# A nanobody against the UPF0235 protein SAMN02745218_01748

A glutamate stands out on the last helix of the bacterial UPF0235 protein SAMN02745218_01748, a charged side chain next to a stretch of leucine, alanine and glycine. That helix and the target's N-terminal strand formed the site for the nanobody described here. Every structure and binding outcome below is a computed prediction, and none comes from an assay.

Target sequence: MVFLREEKEAVVFKVRVQPRAARNELAGLHEDALKIRLTAPPVEGEANEALRVFLARLLGVPRSQVEIAAGQKGRSKLIRVKGIAAGRILSLLETTTGARNNG

Starting nanobody: QVQLVESVGGLVQPGDSLRLSCAASGPTFDRYSFAWFRQVPGKEREFVSHIGRGGRTIYADSVEGRFTISRDSAKRTVYLQMNTLAPEDTAAYYCAAFLAGDGRSPPAPVYLSWGQGTLVTVSS

Structure prediction before any mutation:
């Protein structure tokens, strides 16, 4: 399952962060969120900035277009990305080995 | 490039089932992935279900176990079977199609097309 909203010029989705990982990666789904592994330490500001940088690179947008809309303090975050559509997120999930039917 | 036309929705009672269809016209149906979104007036369009080119499916948490997406290449049609409908499922339902471009770097572009939408009303 996945949480995803389409705004006029942005897409909104959930992320679940796993800090102190061996590498930065999209690791599929955790419940309705994209599971993101980060090498960054679990220091709130550092992990949040690492997440924005990783998502910007993954989605091909400037970092300024990636917003943590909610959940700055926790591992579960609501993300808004300007300049892409929901299809970009769904396409990534089709090709990620961890992205499977949770049926 | 692809044009999408949803079936007529309907007015149903809580607990009823309804099947939506989305006819896809244009080239290369099999190259597209499809999704259903829904929108309640005053809110953003929210994800309902997705079916990939290989037939893999993804659902929103709110519909998992009640809704089923499928595709039929021979009829060039995508379906959404909606069971155990409740008033909170009342929305305009939109079919969407997307095709990833054959890009190498940066991330490949994704082309997205929307249907016109169809209203499903579940009486309260």
């Amino acid at each position: 399952m996945v949480f995803l909203r389409e705004e006029k010029e942005a897409v909104v989705f959930k992320v679940r962060v796993q800090p102190r990982a061996a590498r930065n990666e999209l690791a599929g789904l955790h419940e309705d969120a994209l599971k993101i592994r980060l090498t960054a330490p679990p220091v709130e500001g550092e992990a949040n900035e690492a997440l924005r940088v990783f998502l910007a690179r993954l989605l091909g947008v400037p970092r300024s277009q990636v917003e943590i809309a909610a959940g700055q303090k926790g591992r579960s975050k609501l993300i808004r990305v300007k300049g892409i559509a929901a299809g970009r997120i769904l396409s990534l999930l089709e090709t990620t080995t961890g992205a499977r039917n949770n049926g | 490039q692809v044009q999408l036309v949803e079936s007529v929705g309907g007015l149903v009672q809580p607990g009823d089932s309804l099947r939506l269809s989305c006819a896809a016209s244009g080239p290369t149906f099999d190259r597209y992935s499809f999704a259903w979104f829904r929108q309640v007036p005053g809110k953003e369009r929210e994800f309902v279900s997705h079916i990939g080119r290989g037939g893999r499916t993804i659902y929103a948490d709110s519909v998992e176990g009640r809704f089923t997406i499928s595709r039929d290449s021979a009829k060039r049609t995508v379906y959404l079977q909606m069971n155990t409908l409740a008033p909170e499922d009342t929305a305009a339902y939109y079919c969407a199609a997307f095709l990833a471009g054959d890009g190498r770097s940066p991330p490949a572009p994704v082309y997205l097309s929307w249907g016109q939408g169809t209203l499903v009303t579940v009486s309260s």

Numbering runs sequentially along each chain and follows no antibody scheme. In the starting model the glutamate, target Glu94, took hydrogen bonds from binder Ser33 and His50 and formed a salt bridge with binder Arg53. The binder's Phe37, Phe47 and Phe98 covered target Ala86, Gly87 and Leu90, while its Arg45, Phe47 and Tyr59 made main-chain hydrogen bonds with target Glu6, Leu4 and Val2. Each design was made from the best one so far, the parent sequence.

## CDR3 and the flanks of the helix

Swapping in P106G left the nanobody a far weaker predicted binder. Pro106, in CDR3, had no persistent contact with the target, yet the glycine variant could not be placed reliably. Added loop flexibility is a possible cause, but the contacts offered no explanation.

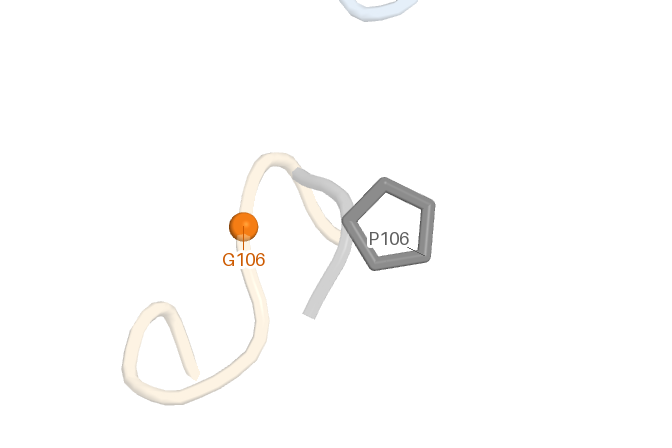
P106G, with the old side chain in gray and the new residue in orange; target residues, blue in these close-ups, are too distant to appear here. The close-ups each come from a single predicted structure, whose polar contacts are dashed; the discussion ignores those that don't recur across predictions.

The next design combined G52A, P106G and L112M, and predicted affinity improved greatly. In CDR2, Ala52 set a methyl group against target Glu94, which the glycine had only grazed. In CDR3, Leu112 had brushed target Glu6 and Ala85, whereas Met112 lay against target Gly87, where the missing side chain leaves the helix open to close approach. Gly106 still made no lasting contact. The new packing is the likelier source of the gain, though neither edit was tested alone. All three edits entered the parent sequence.

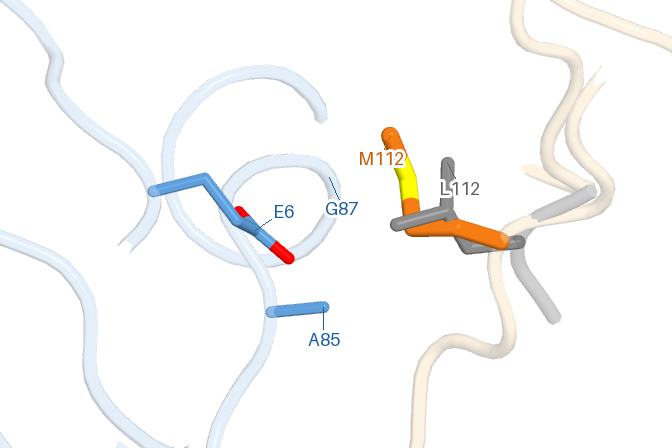
L112M beside target Glu6, Ala85 and Gly87.

## CDR1 and CDR2 around target Glu94

Following A52N, R53Q and Y59F, all in CDR2, the nanobody was predicted to bind more weakly. Asn52 still rested on target Glu94, Gln53 skimmed it as lightly as Arg53 by then did, and Phe59 kept the main-chain bond to target Val2. Binder Ile58 lost its contact with target Met1, but so small a change does little to explain the decline.

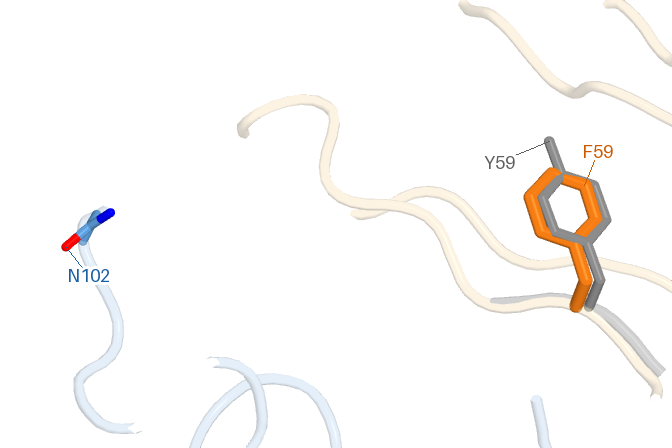
Y59F, with target Asn102 nearby.

For S33E, R53Y, F98Y and G106P, the computed call was far worse. No dependable complex emerged. In the parent sequence, Ser33 of CDR1 donated a hydrogen bond to target Glu94, and Phe98 of CDR3 covered target Gly87, Leu90 and Ser91. A glutamate at 33 would face a like charge, and a hydroxyl at 98 might crowd the helix. Positions 53 and 106 had little or no contact to lose, but cannot be excluded.

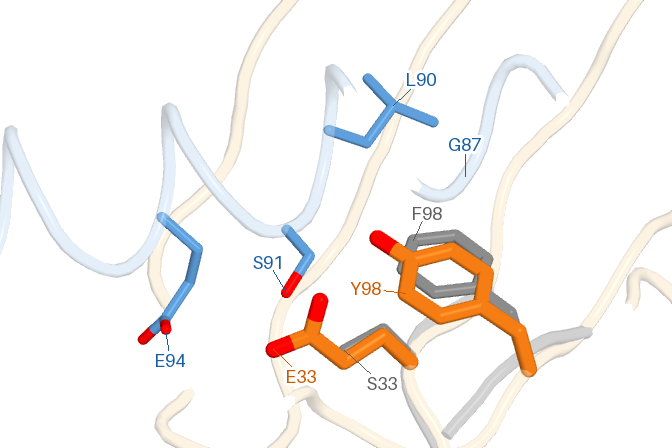
F98Y and S33E with target Gly87, Leu90, Ser91 and Glu94.

Introduced together, S33K, H50V and T57L compromised the predicted affinity. Lys33 formed a salt bridge with target Glu94 in place of the serine's hydrogen bond. Val50, however, kept only target Leu90, giving up the histidine's packing and hydrogen bond with the glutamate. Leu57 lost the threonine's bond to the backbone of target Asn102, and binder Ile58 again left target Met1. The new charge pair apparently did not repay those losses.

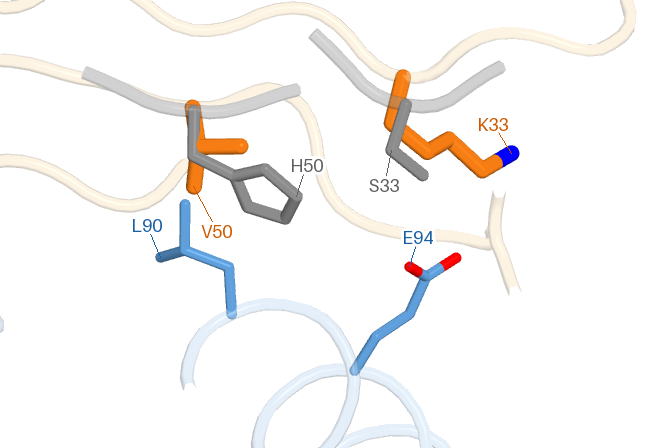
H50V and S33K facing target Leu90 and Glu94.

## CDR3 along the helices, and the neighbouring loops

Modelled binding strength for the S33E, G103A, A108I and V110I design was far lower than for the parent sequence. Its position on the target was unresolved. Within CDR3, Gly103 had been free of steady contacts, the backbone of Ala108 had bonded to target Arg88, and Val110 had sat against target Gly87 and Arg88. Larger side chains may have fitted poorly there, although repulsion between binder Glu33 and target Glu94 is also plausible.

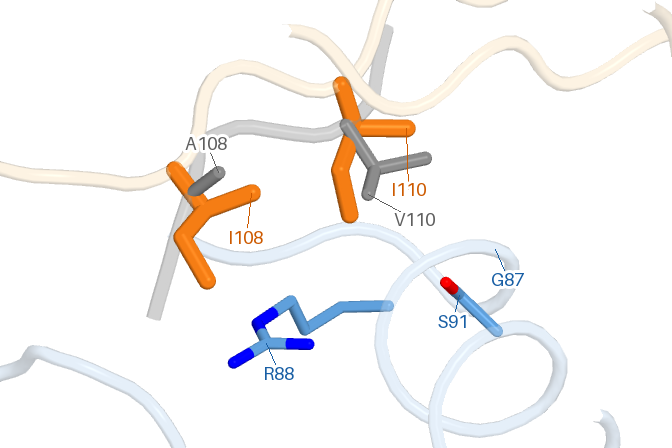
V110I and A108I overlaid on the parent sequence's pose, with target Gly87, Arg88 and Ser91.

Swapping G103P, P107R, A108G and M112F into CDR3 gave a much weaker predicted binder. Pro107 had leaned on target Leu59 and Gly60, and arginine exchanged that for a hydrogen bond to the backbone of target Arg57. Gly108 kept only a glancing contact with target Arg88, Phe112 reached target Ala85 as well as Gly87, and Pro103 held no contact. Moving a proline and adding a glycine may have changed the loop's preferred shape.

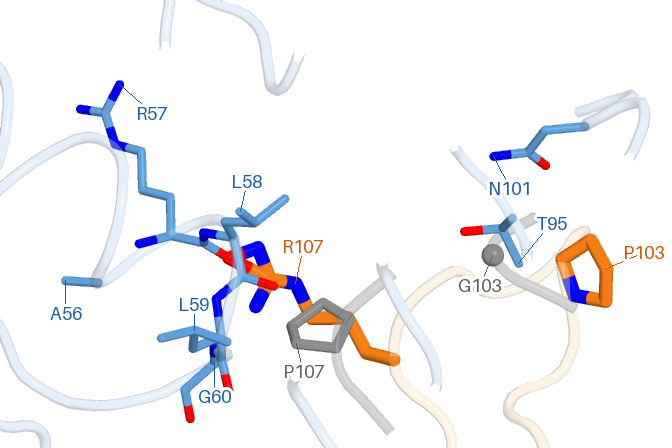
P107R and G103P, with target residues including Arg57, Leu59 and Gly60.

Next came A100Y alone, and computed affinity worsened sharply. The CDR3 alanine had just reached target Ser91 and Glu94, and tyrosine pressed against both. Meanwhile binder His50 lost its hydrogen bond to target Glu94, and binder Met112 came off target Gly87. The ring seems to have made its own contacts at the expense of others across the interface.

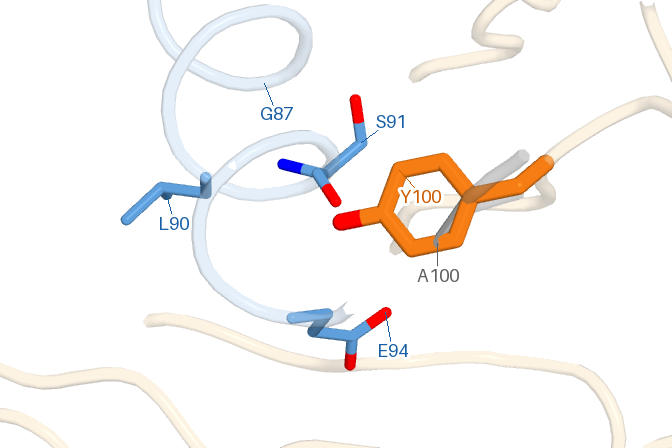
A100Y against target Gly87, Leu90, Ser91 and Glu94.

After R56P, F98L, P107I and M112K, the nanobody was expected to bind far more weakly. The model settled on no trustworthy arrangement. Arg56 of CDR2 had only brushed the end of the target helix and the tail beyond, but the other edits all altered packing residues. Leucine removed the aromatic face over target Gly87, Leu90 and Ser91, isoleucine replaced the proline at target Leu59 and Gly60, and lysine put a charge where methionine had met the helix. Any of these could have contributed.

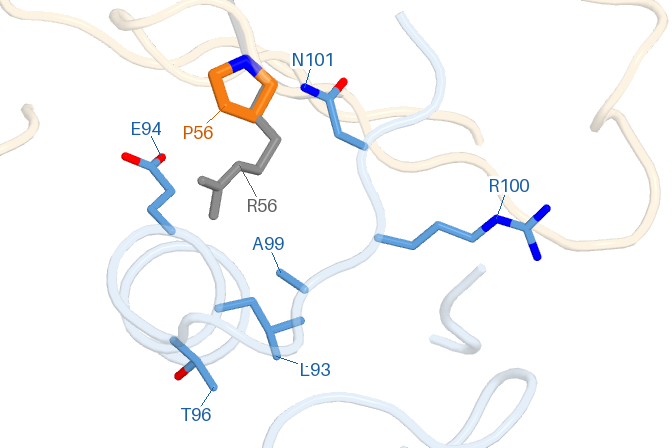
R56P overlaid on the parent sequence's pose, near target Leu93, Glu94, Thr96 and Arg100.

For S33I by itself, the predicted verdict was far worse. Isoleucine cannot replace the serine's hydrogen bond to target Glu94, and the variant had no reliable binding mode. Here position 33 was isolated, and the likely reading is that a branched hydrocarbon both crowded the carboxylate and deprived it of a donor.

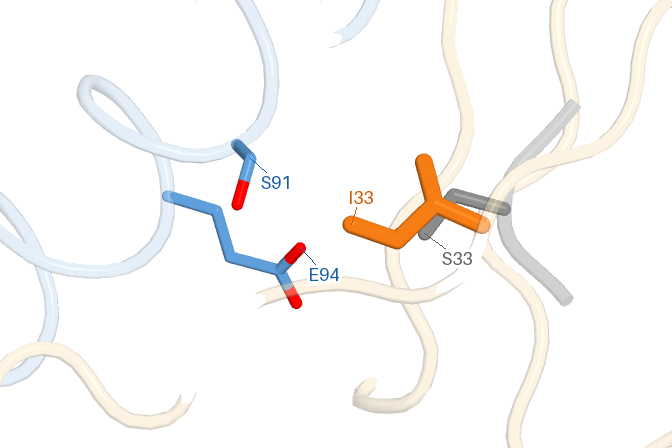
S33I beside target Ser91 and Glu94.

Brought into the binder, Y59I, G103L, P107A and M112W severely compromised modelled affinity. The complex was too uncertain for new contacts to be read. Tyr59 had held target Val2 through its backbone, which isoleucine could in principle also do, and Gly103 had no steady partner. Alanine would offer less surface to target Leu59 and Gly60, and tryptophan may have been too large beside target Gly87.

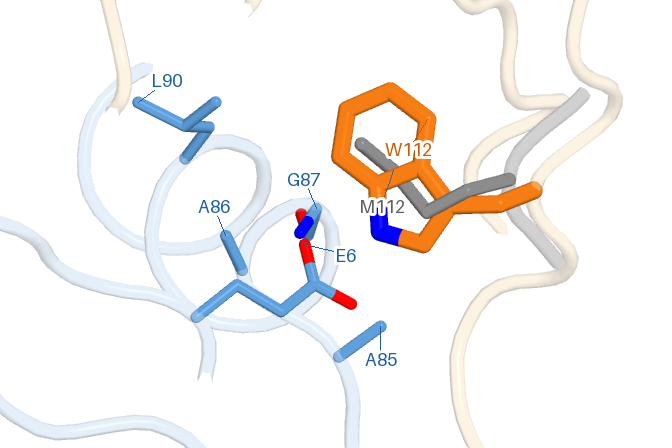
M112W with target Glu6, Ala85, Ala86, Gly87 and Leu90.

Predicted binding strength for the A108P design was higher than for the parent sequence. The backbone hydrogen bond to target Arg88 disappeared, and proline made no lasting contact of its own. Binder Met112, however, gained target Ala85 and Ala86. Proline restricts the backbone, so it may have held CDR3 in a shape that seated the methionine better. A108P was carried forward.

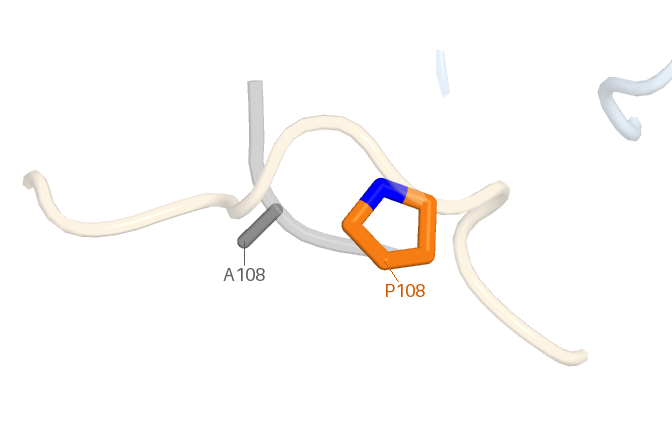
A108P, with the earlier binder overlaid on the new pose and no target residue near enough to draw.

Swapping in S33G, A52E and S105E left a far weaker binder in the prediction. No credible placement was found. Gly33 lacked the hydroxyl that had bonded to target Glu94, and Glu52 put an acid where alanine had touched that same carboxylate, so both are reasonable suspects. Ser105 in CDR3 had made no sustained contact.

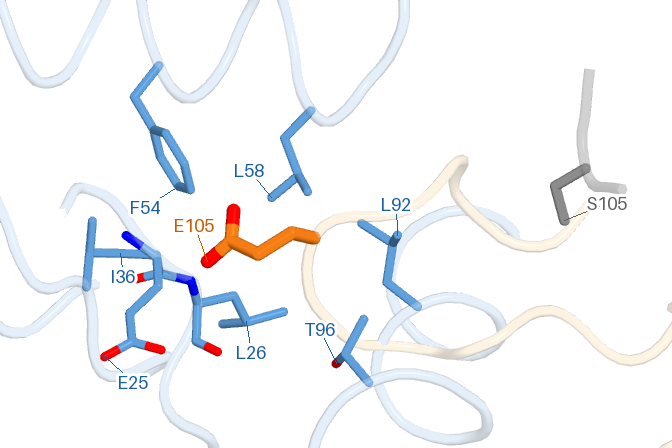
S105E overlaid on the parent sequence's pose, with target residues including Glu25, Leu26, Leu58 and Leu92.

## The end of the helix, around target Leu93

With I58W, A100P, D102P and Y111K, predicted affinity improved. In CDR2, Ile58 had touched target Met1, Val2 and Leu93, and tryptophan kept the last two while trading Met1 for Glu94. Pro100 also settled against that glutamate, which alanine had scarcely reached. Positions 102 and 111 of CDR3 had no steady contact before or after, and binder Met112 lost target Ala85. Closer enclosure of the hydrogen-bonded glutamate may account for the gain, though no single edit can claim it. All four joined the parent sequence.

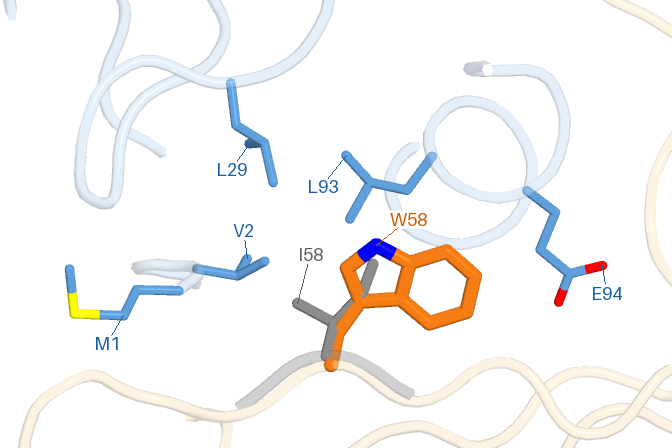
I58W among target Met1, Val2, Leu29, Leu93 and Glu94.

Following S33Q, R56K and F98W, computed binding was much weaker. Gln33 still bonded to target Glu94, Trp98 added hydrogen bonds to target Ser91 and the Gly87 backbone, and binder Met112 regained target Ala85. Against that, Lys56 lost the bonds that arginine by then made to the backbone of target Glu94 and Thr96, and binder His50 lost both its bond and its packing with the glutamate. The larger residues may have displaced the histidine.

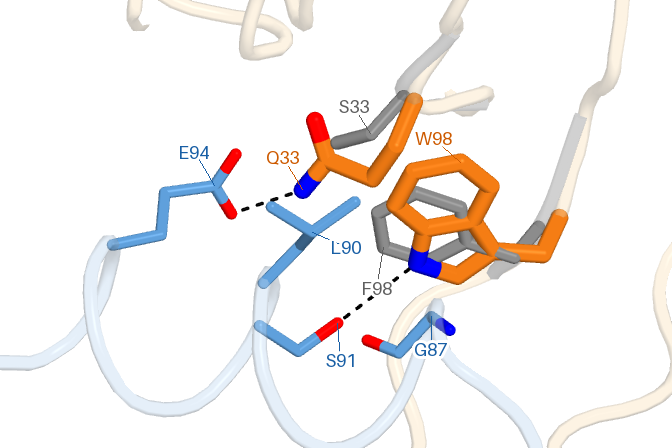
F98W and S33Q alongside target Gly87, Leu90, Ser91 and Glu94.

## The rim at target Leu26 and the CDR2 face

For R104K, the computed call was essentially no difference. The CDR3 arginine had lain against target Leu26 and bonded to its backbone, while lysine held no regular contact. That rim interaction was probably worth little, as is common for exposed, flexible side chains. The parent sequence kept Arg104.

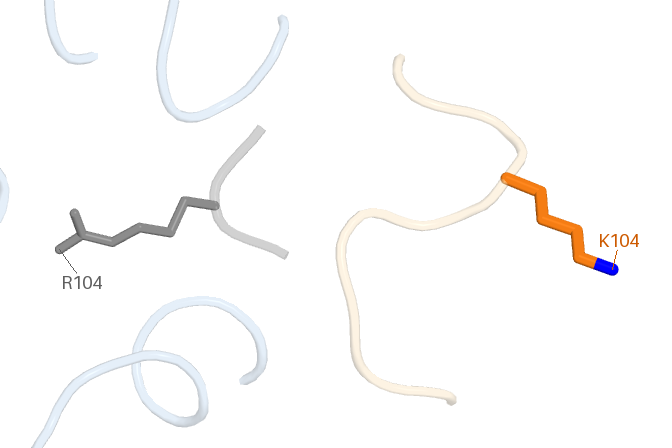
R104K, with the earlier binder overlaid on the new pose and no target residue within drawing range.

Introduced as a set, H50F, Y59V, R104L and P109Y gave a greatly reduced predicted affinity. Phe50 covered target Leu90 and Glu94 as histidine had, but could not hydrogen-bond to the glutamate. Val59 kept the main-chain bond to target Val2, Leu104 met target Leu58 instead of Leu26, and position 109 remained out of steady contact. Binder Arg53 gained a salt bridge and a backbone hydrogen bond to target Glu94, which did not rescue the design. The missing histidine bond is a plausible cause, though it was not isolated.

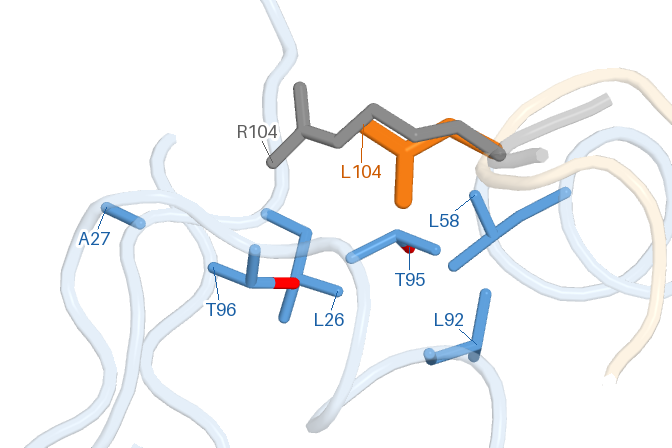
R104L with target residues including Leu26, Leu58 and Leu92.

Expected binding strength for the S33N, W58E, P100Y and R104L design was far below that of the parent sequence. Asn33 lost target Glu94, and Glu58 replaced the tryptophan's packing with faint contacts to target Met1, Leu29 and Thr97. Tyr100 sat on target Ser91 instead of Glu94, and Leu104 let go of target Leu26. Binder His50 lost its bond to the glutamate and binder Phe98 left target Ser91, although binder Arg56 picked up target Thr97. Dismantling so much of the glutamate's surroundings probably explains the fall.

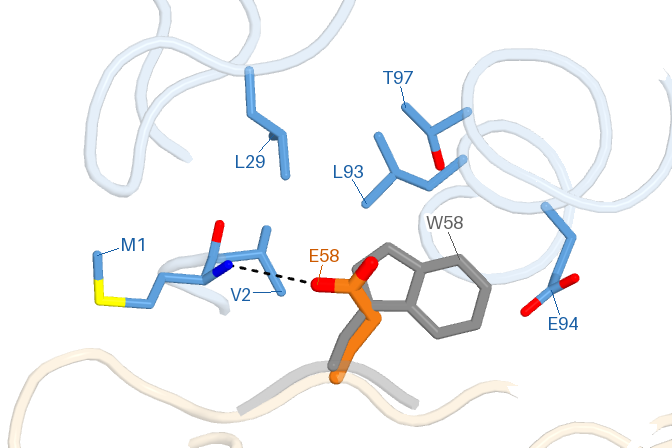
W58E near target Met1, Val2, Leu29, Leu93, Glu94 and Thr97.

## The whole interface

The best design carried G52A, I58W, A100P, D102P, P106G, A108P, Y111K and L112M. It was predicted to bind far better than the starting nanobody, and its interface was modelled with confidence.

Final nanobody: QVQLVESVGGLVQPGDSLRLSCAASGPTFDRYSFAWFRQVPGKEREFVSHIARGGRTWYADSVEGRFTISRDSAKRTVYLQMNTLAPEDTAAYYCAAFLPGPGRSGPPPVKMSWGQGTLVTVSS

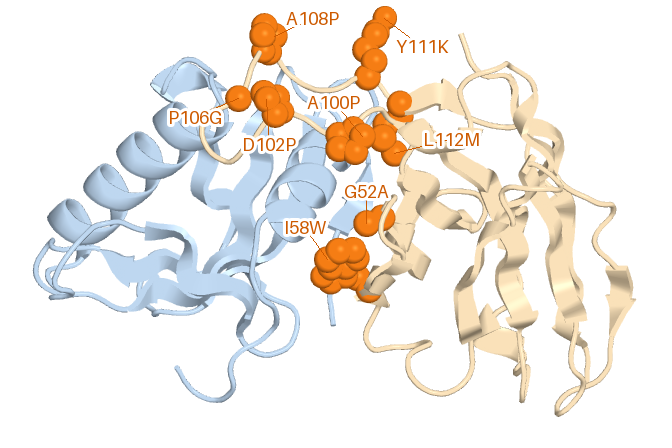
The final complex, with the target in pale blue, the binder in pale orange and side chains that differ from the start as orange spheres.

The predictions favored, above all, a close-fitting pocket for target Glu94: hydrogen bonds from binder Ser33 and His50, compact walls from Ala52 and Pro100, and a broad aromatic at 58 that also covered target Val2 and Leu93. Every design that replaced Ser33 or lost the His50 bond fared worse, even with a new salt bridge, although most carried several edits.

Along the rest of the helix, the favored designs kept nonpolar binder side chains, Phe98, Val110 and Met112, around target Gly87. Proline at binder position 108 helped without a steady contact of its own, while lysine served about as well as arginine at 104. Binder Phe37, Phe47 and the main-chain pairing with the target's N-terminal strand were present at both start and finish, though their contribution was not tested directly.

The predictions argued most directly against isoleucine at binder position 33 and tyrosine at 100. Less certainly, they disfavored acids near target Glu94 and replacements for binder Phe98. Extra contacts did not pay when they came at the cost of the hydrogen bonds already holding the glutamate.